Interviewer: What is the target, and where does the binder sit?

Designer: It is the probable Fe(2+)-trafficking protein of Acinetobacter baumannii. The binder, an antibody Fv, is modelled against strands near its N-terminus and the neighbouring loops and helices. None of these binders has been made or tested, so every structure and binding effect is a prediction.

Interviewer: The target sequence is: MSRQVFCRKYQMEMEGLDFAPFPGAKGQEFFENVSKQAWQEWLQHQTTLINEKRLNVFEPEAKKFLEEQREKFFNNDESVEKAEGWKPE

The starting antibody is: VH: QVQLVQSGAEVKKPGASVKVSCKASGYTFTSNAINWMRQAPGQGLEWMGWILTKSGSPTYADKFQGRVTFTLDTSISTAYMELSRLRSDDTAVYYCARPLSLDTQREYWGQGTLVTVSS VL: DVVMTQSPLSLPVTLGQPASISCRSSQSLLFSDGKNNLHWYLQKPGQSPQLLIYLASNRASGVPDRFSGSGSGTDFTLKISRVEAEDVGVYYCMQSRKRPRTFGQGTKLEIK

Here is the predicted structure of the unmutated complex.
């Protein structure tokens, strides 16, 4: 059944995730505060970052980078806009 | 039928605090968020932040950080906004709103609460 | 903060005629999925604001189809195909792409 959450990225009530995306307090935070659509867009953005920066996702430094980018993405932070927001052309 | 009913108008002196209530009815209160906005006389709207009605977790606009507090009493489906250290430029109508739900395609606003801060 | 600029600020219209209101943002409101986080509100005299259009072009529930929204990126337009007396009030655009959410300064629509 479709549960609704107030998505912090879109700032409206939208269909939420079916399950927390990972265990622990942070996974529960995303489960309660991020829509399914926003999470799917993050996954697409994450894939782009991995490919463009040639990240080895098993390296601790790559994991830390992706976690930092994830927070910026869901806060609509200016530093993440290089990949999906205003285009400087 | 969804309604948000706010507390009545208030007159305050500079330096005081004000607490505006917003009572929700006609839906499950803990299923959404409450946004707070204000509108100074003859001016546009300004967003103050929101509170998640399930967790009680607030988010404040930077301008109001440190002066505003959002709280809930879920037993009576009521949200509160408290603004401290009032100044004359805090004179405004304060609104609560249940934000847009894509499921219903609706957004609901309270009737507004005039807060007048006069020296 | 994202600055939202509306024009005109005052819009007298004859009943039954079309009206158009422009909103420009200082930054793009477009997400990578093609959505624009731009919304339109009407505040009728003595009332709270009410949502008319969300995500640039979608009518809120109960909003007549004479209201339409268009635009993308930084330039947006609200159109009323035939103005009725009940449409009198102040129209605001609002962006939710960036925090804080910000509103335009308003366009006062009046019947001449």
């Amino acid at each position: 059944m479709s549960r609704q959450v107030f998505c912090r990225k879109y700032q409206m009530e939208m269909e939420g995730l079916d399950f927390a995306p990972f265990p622990g307090a942070k996974g529960q935070e995303f489960f309660e505060n991020v829509s399914k659509q926003a999470w799917q867009e993050w996954l697409q953005h994450q894939t782009t970052l991995i490919n463009e920066k040639r990240l080895n996702v098993f390296e601790p430094e790559a994991k830390k980078f992706l976690e930092e980018q994830r927070e910026k993405f869901f806060n609509n932070d200016e530093s993440v806009e290089k990949a999906e927001g205003w285009k400087p052309e | 039928q969804v309604q948000l009913v706010q507390s009545g108008a208030e007159v305050k002196k500079p330096g005081a605090s004000v607490k505006v209530s917003c009572k929700a009815s006609g839906y499950t209160f803990t299923s959404n968020a409450i946004n707070w906005m204000r509108q100074a006389p003859g001016q546009g709207l300004e967003w103050m932040g929101w509170i998640l009605t399930k967790s009680g977790s607030p988010t404040y606009a930077d301008k109001f950080q440190g002066r505003v507090t959002f709280t809930l009493d879920t037993s009576i489906s009521t949200a509160y906004m408290e603004l401290s250290r009032l100044r004359s430029d805090d004179t405004a109508v304060y609104y609560c709103a249940r934000p847009l739900s894509l499921d219903t395609q609706r957004e609901y606003w309270g009737q507004g609460t005039l807060v007048t801060v006069s020296s | 903060d994202v600055v939202m600029t509306q024009s005109p600020l005052s819009l007298p219209v004859t009943l039954g005629q079309p009206a158009s209101i422009s909103c420009r943002s200082s930054q793009s409101l477009l997400f990578s999925d093609g959505k624009n986080n731009l919304h339109w509100y009407l505040q009728k005299p003595g009332q709270s604001p009410q949502l008319l259009i969300y995500l640039a072009s979608n009518r809120a529930s109960g909003v007549p189809d004479r209201f339409s929204g268009s635009g993308s990126g930084t330039d947006f337009t609200l159109k009323i195909s035939r103005v009725e007396a009940e449409d009198v009030g102040v129209y605001y655009c609002m962006q939710s792409r960036k925090r804080p959410r910000t509103f335009g300064q308003g366009t006062k629509l009046e019947i001449k």

How do they meet?

Designer: I mark antibody residues HC or LC for heavy or light chain, numbered sequentially along each. The heavy chain covers target F6 and M12 through M14, with several hydrogen bonds to E13. The light chain meets target R8 through M12, plus Q37, E41 and N76. Each trial is compared with the best design so far.

Interviewer: What comes of HC L102N with LC F31Q and LC R99W?

Designer: The predicted effect is strongly negative. HC L102, in CDR-H3, lies against target M12 and M14, LC F31 against K9, Y10 and N76, and LC R99 hydrogen-bonds to the R8 backbone. Two polar amides may sacrifice hydrophobic packing, but the variant has no reliable pose to confirm that.

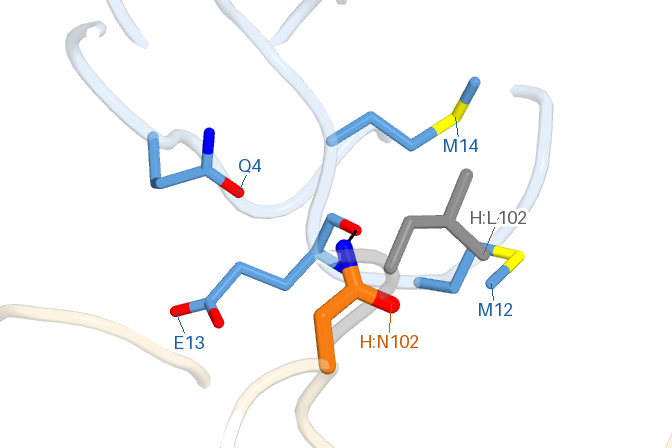
HC L102N near target M12, E13 and M14, with the old side chain gray, the new one orange and target residues blue. The close-ups each come from a single predicted structure, whose polar contacts are dashed; a bond that most other predictions lack is treated as absent in the text.

Interviewer: How about HC N32Y, HC S101K and LC R99Y?

Designer: These have a large negative predicted effect. Both original heavy-chain residues are small and hydrogen-bond to target E13. Larger ones might crowd it, though the new placement is uncertain and the light-chain substitution could also contribute.

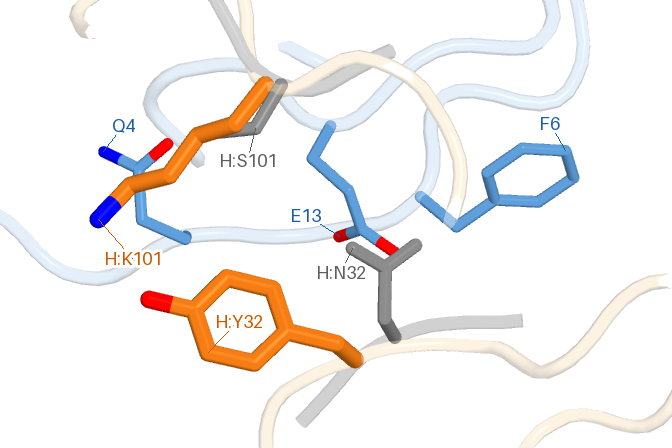
HC N32Y and HC S101K with target Q4, F6 and E13.

Interviewer: And LC F31L, LC K35N and LC R99K?

Designer: The predicted effect is neutral, so the starting design stays. LC L31 keeps only target N76 of the phenylalanine's partners, and LC K99 loses the bond to R8. Meanwhile LC N35 packs against and hydrogen-bonds to target Y10, which the lysine only grazes. Gains and losses may cancel.

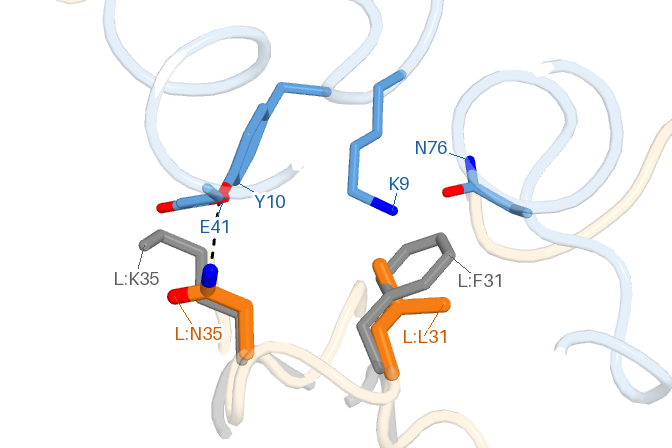
LC F31L and LC K35N with target K9, Y10 and N76, the old binder overlaid on the new pose.

Interviewer: What do HC R98K, HC S101R and LC S96E do?

Designer: Their predicted effect is sharply negative. Originally HC R98 forms a salt bridge with target E13, HC S101 hydrogen-bonds to it, and LC S96 sits against Q11. No dependable pose emerges, so I can only infer that extra positive charge near E13 is no substitute for fit.

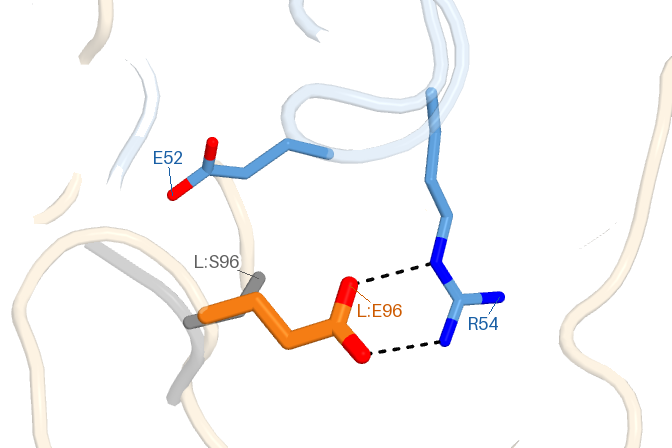
LC S96E with target E52 and R54, the old binder overlaid on the new pose.

Interviewer: What about HC L100R with LC F31Y?

Designer: The predicted effect is negative. HC L100 rests on target M12 and pairs backbone to backbone with E13. Arginine may suit that methionine poorly, or the added hydroxyl at LC 31 may fit badly near target K9 and Y10. The modelled complex is too uncertain to tell.

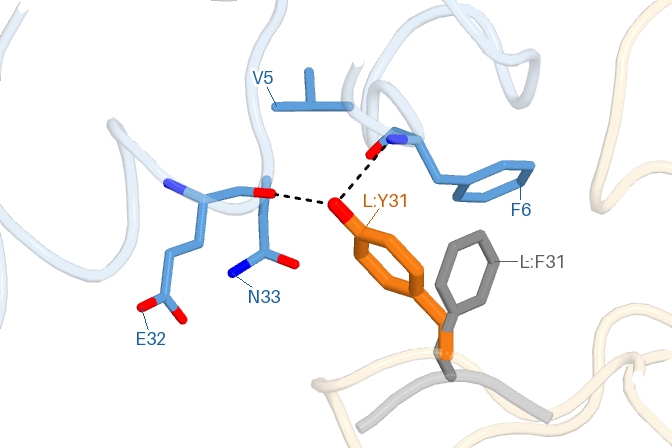
LC F31Y with target V5, F6, E32 and N33, the old binder overlaid on the new pose.

Interviewer: How do HC N35W, LC Q27I and LC R99S fare?

Designer: They come out negative in the prediction. The first two positions make no stable target contact before or after, while LC S99 drops the bond to target R8. The pose shifts, costing the salt bridge from HC R98 to target E13 despite new hydrogen bonds elsewhere. The bulky tryptophan might displace the loops indirectly.

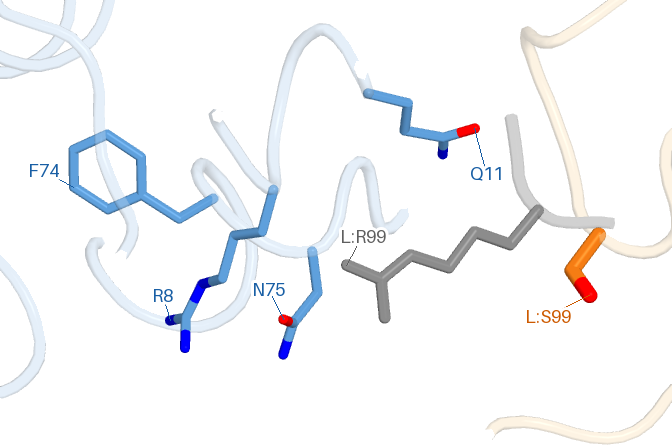
LC R99S with target R8, Q11 and N75.

Interviewer: And HC N32Y paired with LC R101S?

Designer: That pair has a strongly negative predicted effect. LC R101, in CDR-L3, hydrogen-bonds to both the backbone and side chain of target Q11, which serine is probably too short to do. HC N32, a partner of target E13, is replaced too, and without a trustworthy pose the cause stays open.

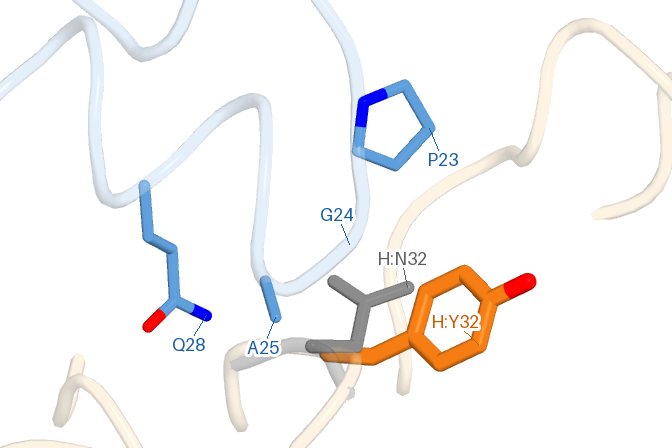
HC N32Y with target P23, G24, A25 and Q28, the old binder overlaid on the new pose.

Interviewer: What happens with HC W50K and LC D33F?

Designer: The prediction is heavily negative. HC W50, in CDR-H2, lays its broad ring against target F6 and Q11. LC D33 hydrogen-bonds to target Y10 and Q37, though it lies near the like-charged E41. The new arrangement is unresolved, but losing the ring and those bonds plausibly outweighs any relief from repulsion.

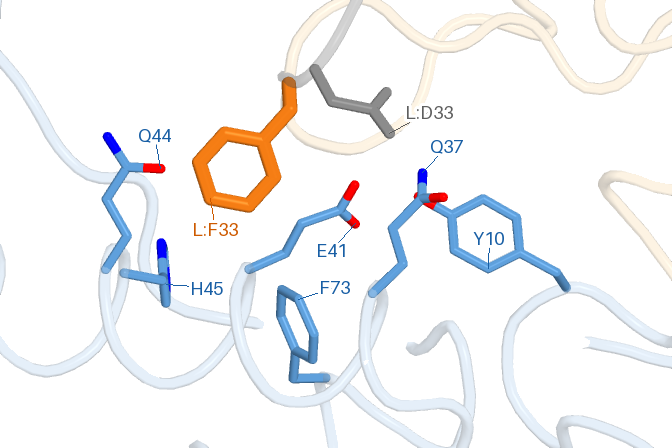
LC D33F with target Y10, Q37, E41 and H45.

Interviewer: Take HC N32F, HC D103K and LC R97V together.

Designer: The predicted effect is negative by a wide margin. Phenylalanine cannot reproduce the side-chain hydrogen bonding of HC N32 at target E13, which may matter. However, HC D103, which skims target Q4, reverses charge, and LC R97, whose backbone bonds to N76, also changes. There is no credible pose to separate them.

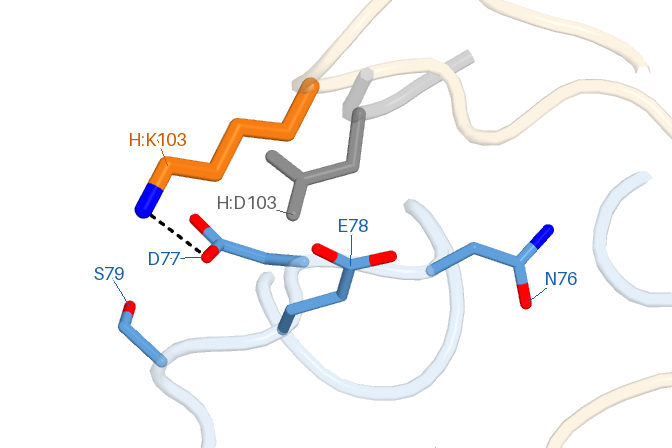
HC D103K with target N76, D77 and E78, the old binder overlaid on the new pose.

Interviewer: What about LC S32I and LC R97Y?

Designer: The predicted effect is strongly positive, and this becomes the best design so far. LC S32, in CDR-L1, has no lasting contact, whereas isoleucine nestles among target H45, F73, V80, K82 and W86. LC Y97 keeps the backbone bond to target N76 and adds packing and another hydrogen bond there. Burying that largely hydrophobic patch probably helps, though either substitution could carry the gain. It comes despite HC N32 and HC R98 losing their bonds to target E13.

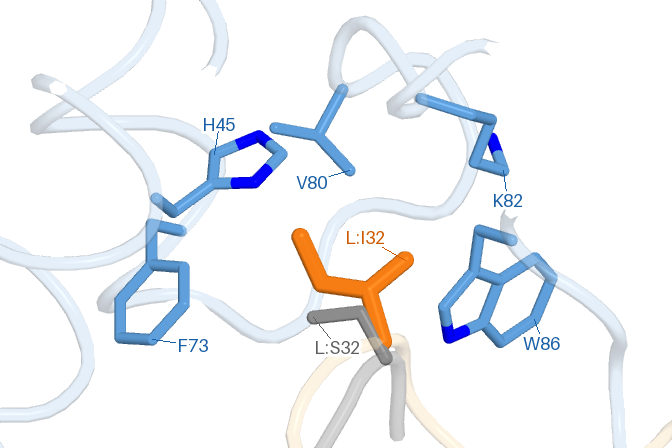
LC S32I with target H45, F73, V80, K82 and W86, the old binder overlaid on the new pose.

Interviewer: From there, what do HC S31D, LC S96Q and LC Y97A do?

Designer: They have a large negative predicted effect. HC S31 now hydrogen-bonds to target E13, and aspartate loses that bond while bringing a like charge. LC A97 hardly reaches target N76. LC Q96 gains a bond to the Y10 backbone and other bonds to E13 return, but apparently these cannot compensate.

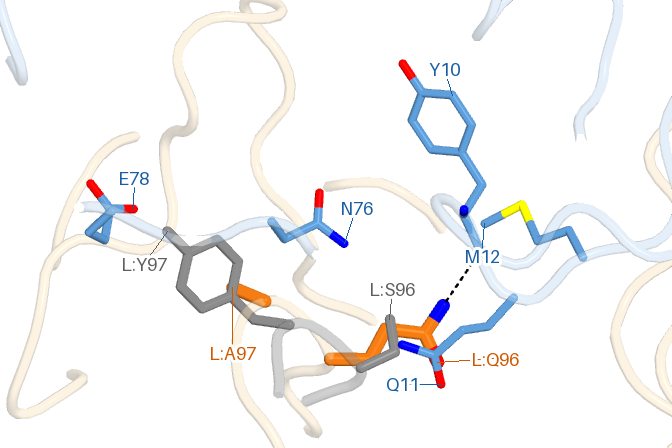
LC S96Q and LC Y97A with target Y10, Q11 and N76.

Interviewer: And HC N32S, HC L52I and LC D33S?

Designer: The predicted effect is positive, and all three are carried forward. HC S32 hydrogen-bonds to target E13, where the asparagine by now only packs, and the HC R98 salt bridge returns, although HC S31 and HC S101 lose their bonds there. HC I52 covers target F6 as leucine does. LC S33 gives up the aspartate's salt bridge with target K9 but keeps the bond to Y10. Removing a negative charge beside target E41 may be part of the benefit.

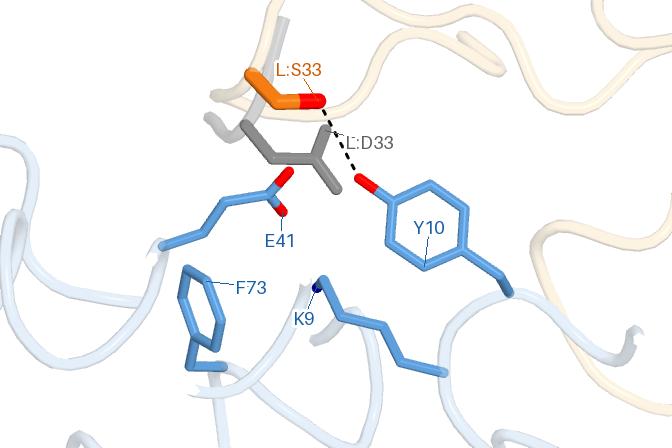
LC D33S with target K9, Y10 and E41.

Interviewer: How do HC D103E, LC S96T and LC R101Q compare?

Designer: The prediction is essentially unchanged, so they are not kept. The longer HC E103 reaches target Q4, and LC T96 retains serine's contacts with Q11. LC Q101 still bonds to the Q11 side chain but loses arginine's packing and backbone bond. Gains elsewhere, including a salt bridge from HC K54 to target E32, may offset that.

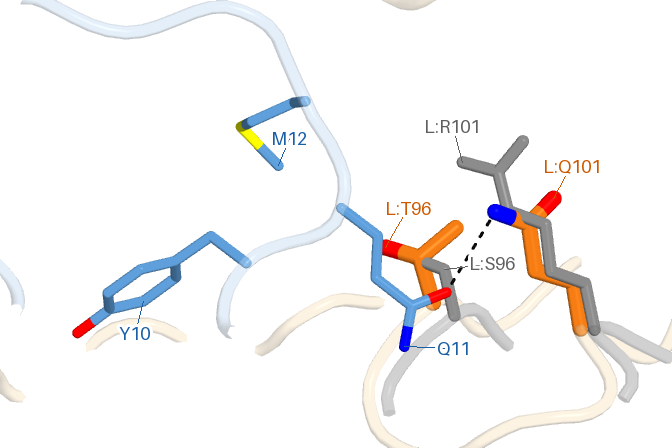
LC S96T and LC R101Q with target Y10, Q11 and M12.

Interviewer: What comes of HC P99Y, LC S96H and LC R99S?

Designer: Their predicted effect is strongly negative. HC P99 sits against target F6 and LC S96 against Q11, while LC R99 now only brushes the target. Larger rings may not fit at the first two positions, though the variant cannot be placed with confidence.

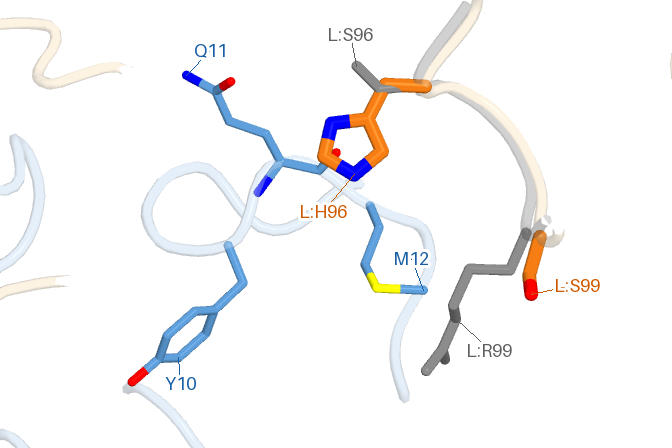
LC S96H and LC R99S with target Y10, Q11 and M12, the old binder overlaid on the new pose.

Interviewer: What about LC F31D, LC N37L and LC S96T?

Designer: Here the predicted effect is positive, giving a new best design so far. LC D31 trades aromatic packing for a salt bridge with target K9. LC L37 packs against target Y10, replacing asparagine's bond to its backbone, and LC T96 preserves the Q11 contacts. Nearby, LC S33 switches its hydrogen bond from target Y10 to E41, and LC I32 regains contact with V80 and K82. Charge pairing and better packing may both contribute.

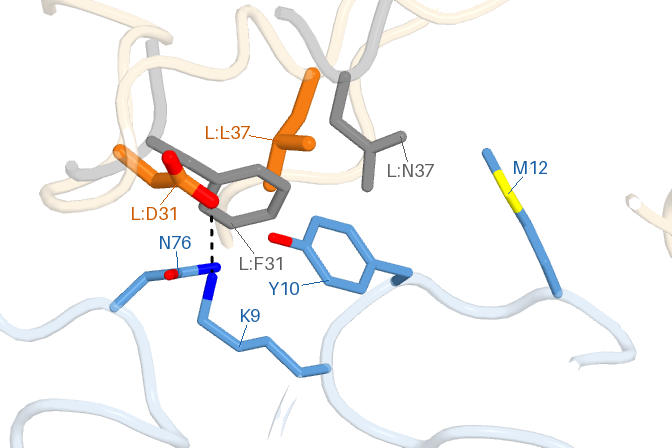
LC F31D and LC N37L with target K9, Y10, M12 and N76.

Interviewer: And LC I32M with LC K98S?

Designer: The predicted effect is neutral, and neither is kept. Methionine covers the same patch as isoleucine except for target H45, while LC S98 loses lysine's bond to the N76 backbone. That suggests the patch accepts another hydrophobic side chain and the bond is dispensable.

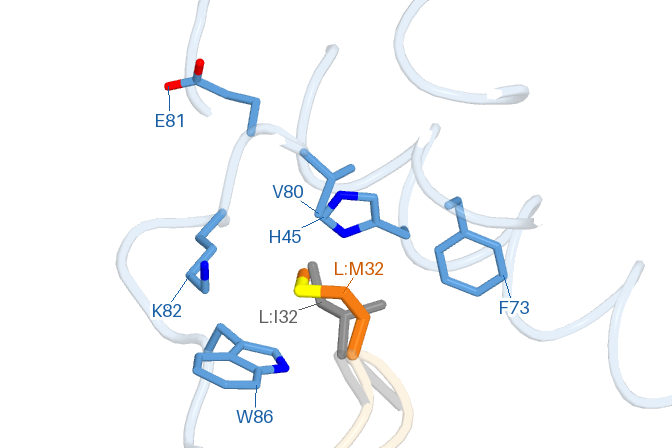
LC I32M with target H45, F73, V80, K82 and W86.

Interviewer: Which design ranks best overall?

Designer: The one carrying HC N32S and HC L52I with LC F31D, LC S32I, LC D33S, LC N37L, LC S96T and LC R97Y. Against the start, the predicted effect is strongly positive, and the interface is modelled with confidence.

Its sequence is: VH: QVQLVQSGAEVKKPGASVKVSCKASGYTFTSSAINWMRQAPGQGLEWMGWIITKSGSPTYADKFQGRVTFTLDTSISTAYMELSRLRSDDTAVYYCARPLSLDTQREYWGQGTLVTVSS VL: DVVMTQSPLSLPVTLGQPASISCRSSQSLLDISGKNLLHWYLQKPGQSPQLLIYLASNRASGVPDRFSGSGSGTDFTLKISRVEAEDVGVYYCMQTYKRPRTFGQGTKLEIK

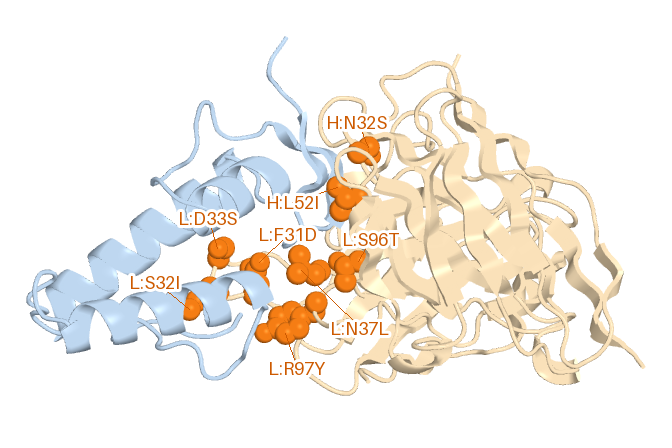
The whole final complex, with the target pale blue, the binder pale orange and side chains that differ from the start as orange spheres.

Interviewer: So what does this target want from a binder?

Designer: On the light chain, the predictions favor isoleucine or methionine at LC 32 against target F73, V80 and W86, and tyrosine at LC 97 against N76. They also favor aspartate at LC 31 facing target K9, neutral serine at LC 33 beside E41, and leucine at LC 37 on Y10. Target Q11 suits serine or threonine at LC 96 and a long hydrogen-bond donor at LC 101.

On the heavy chain, they favor nonpolar cover for target F6 from HC A33, HC W50, HC I52 and HC P99. Leucines at HC 100 and HC 102 meet the target's methionines and pair with the E13 backbone, while HC S32 and HC R98 hold its side chain.

Because the substitutions come in groups, individual roles remain inferences. Still, the predictions argue against bulky or acidic replacements around target E13, rings at HC 99 or LC 96, trimming LC Y97 to alanine, and polar or charged replacements for the hydrophobic residues covering target F6, M12 and M14.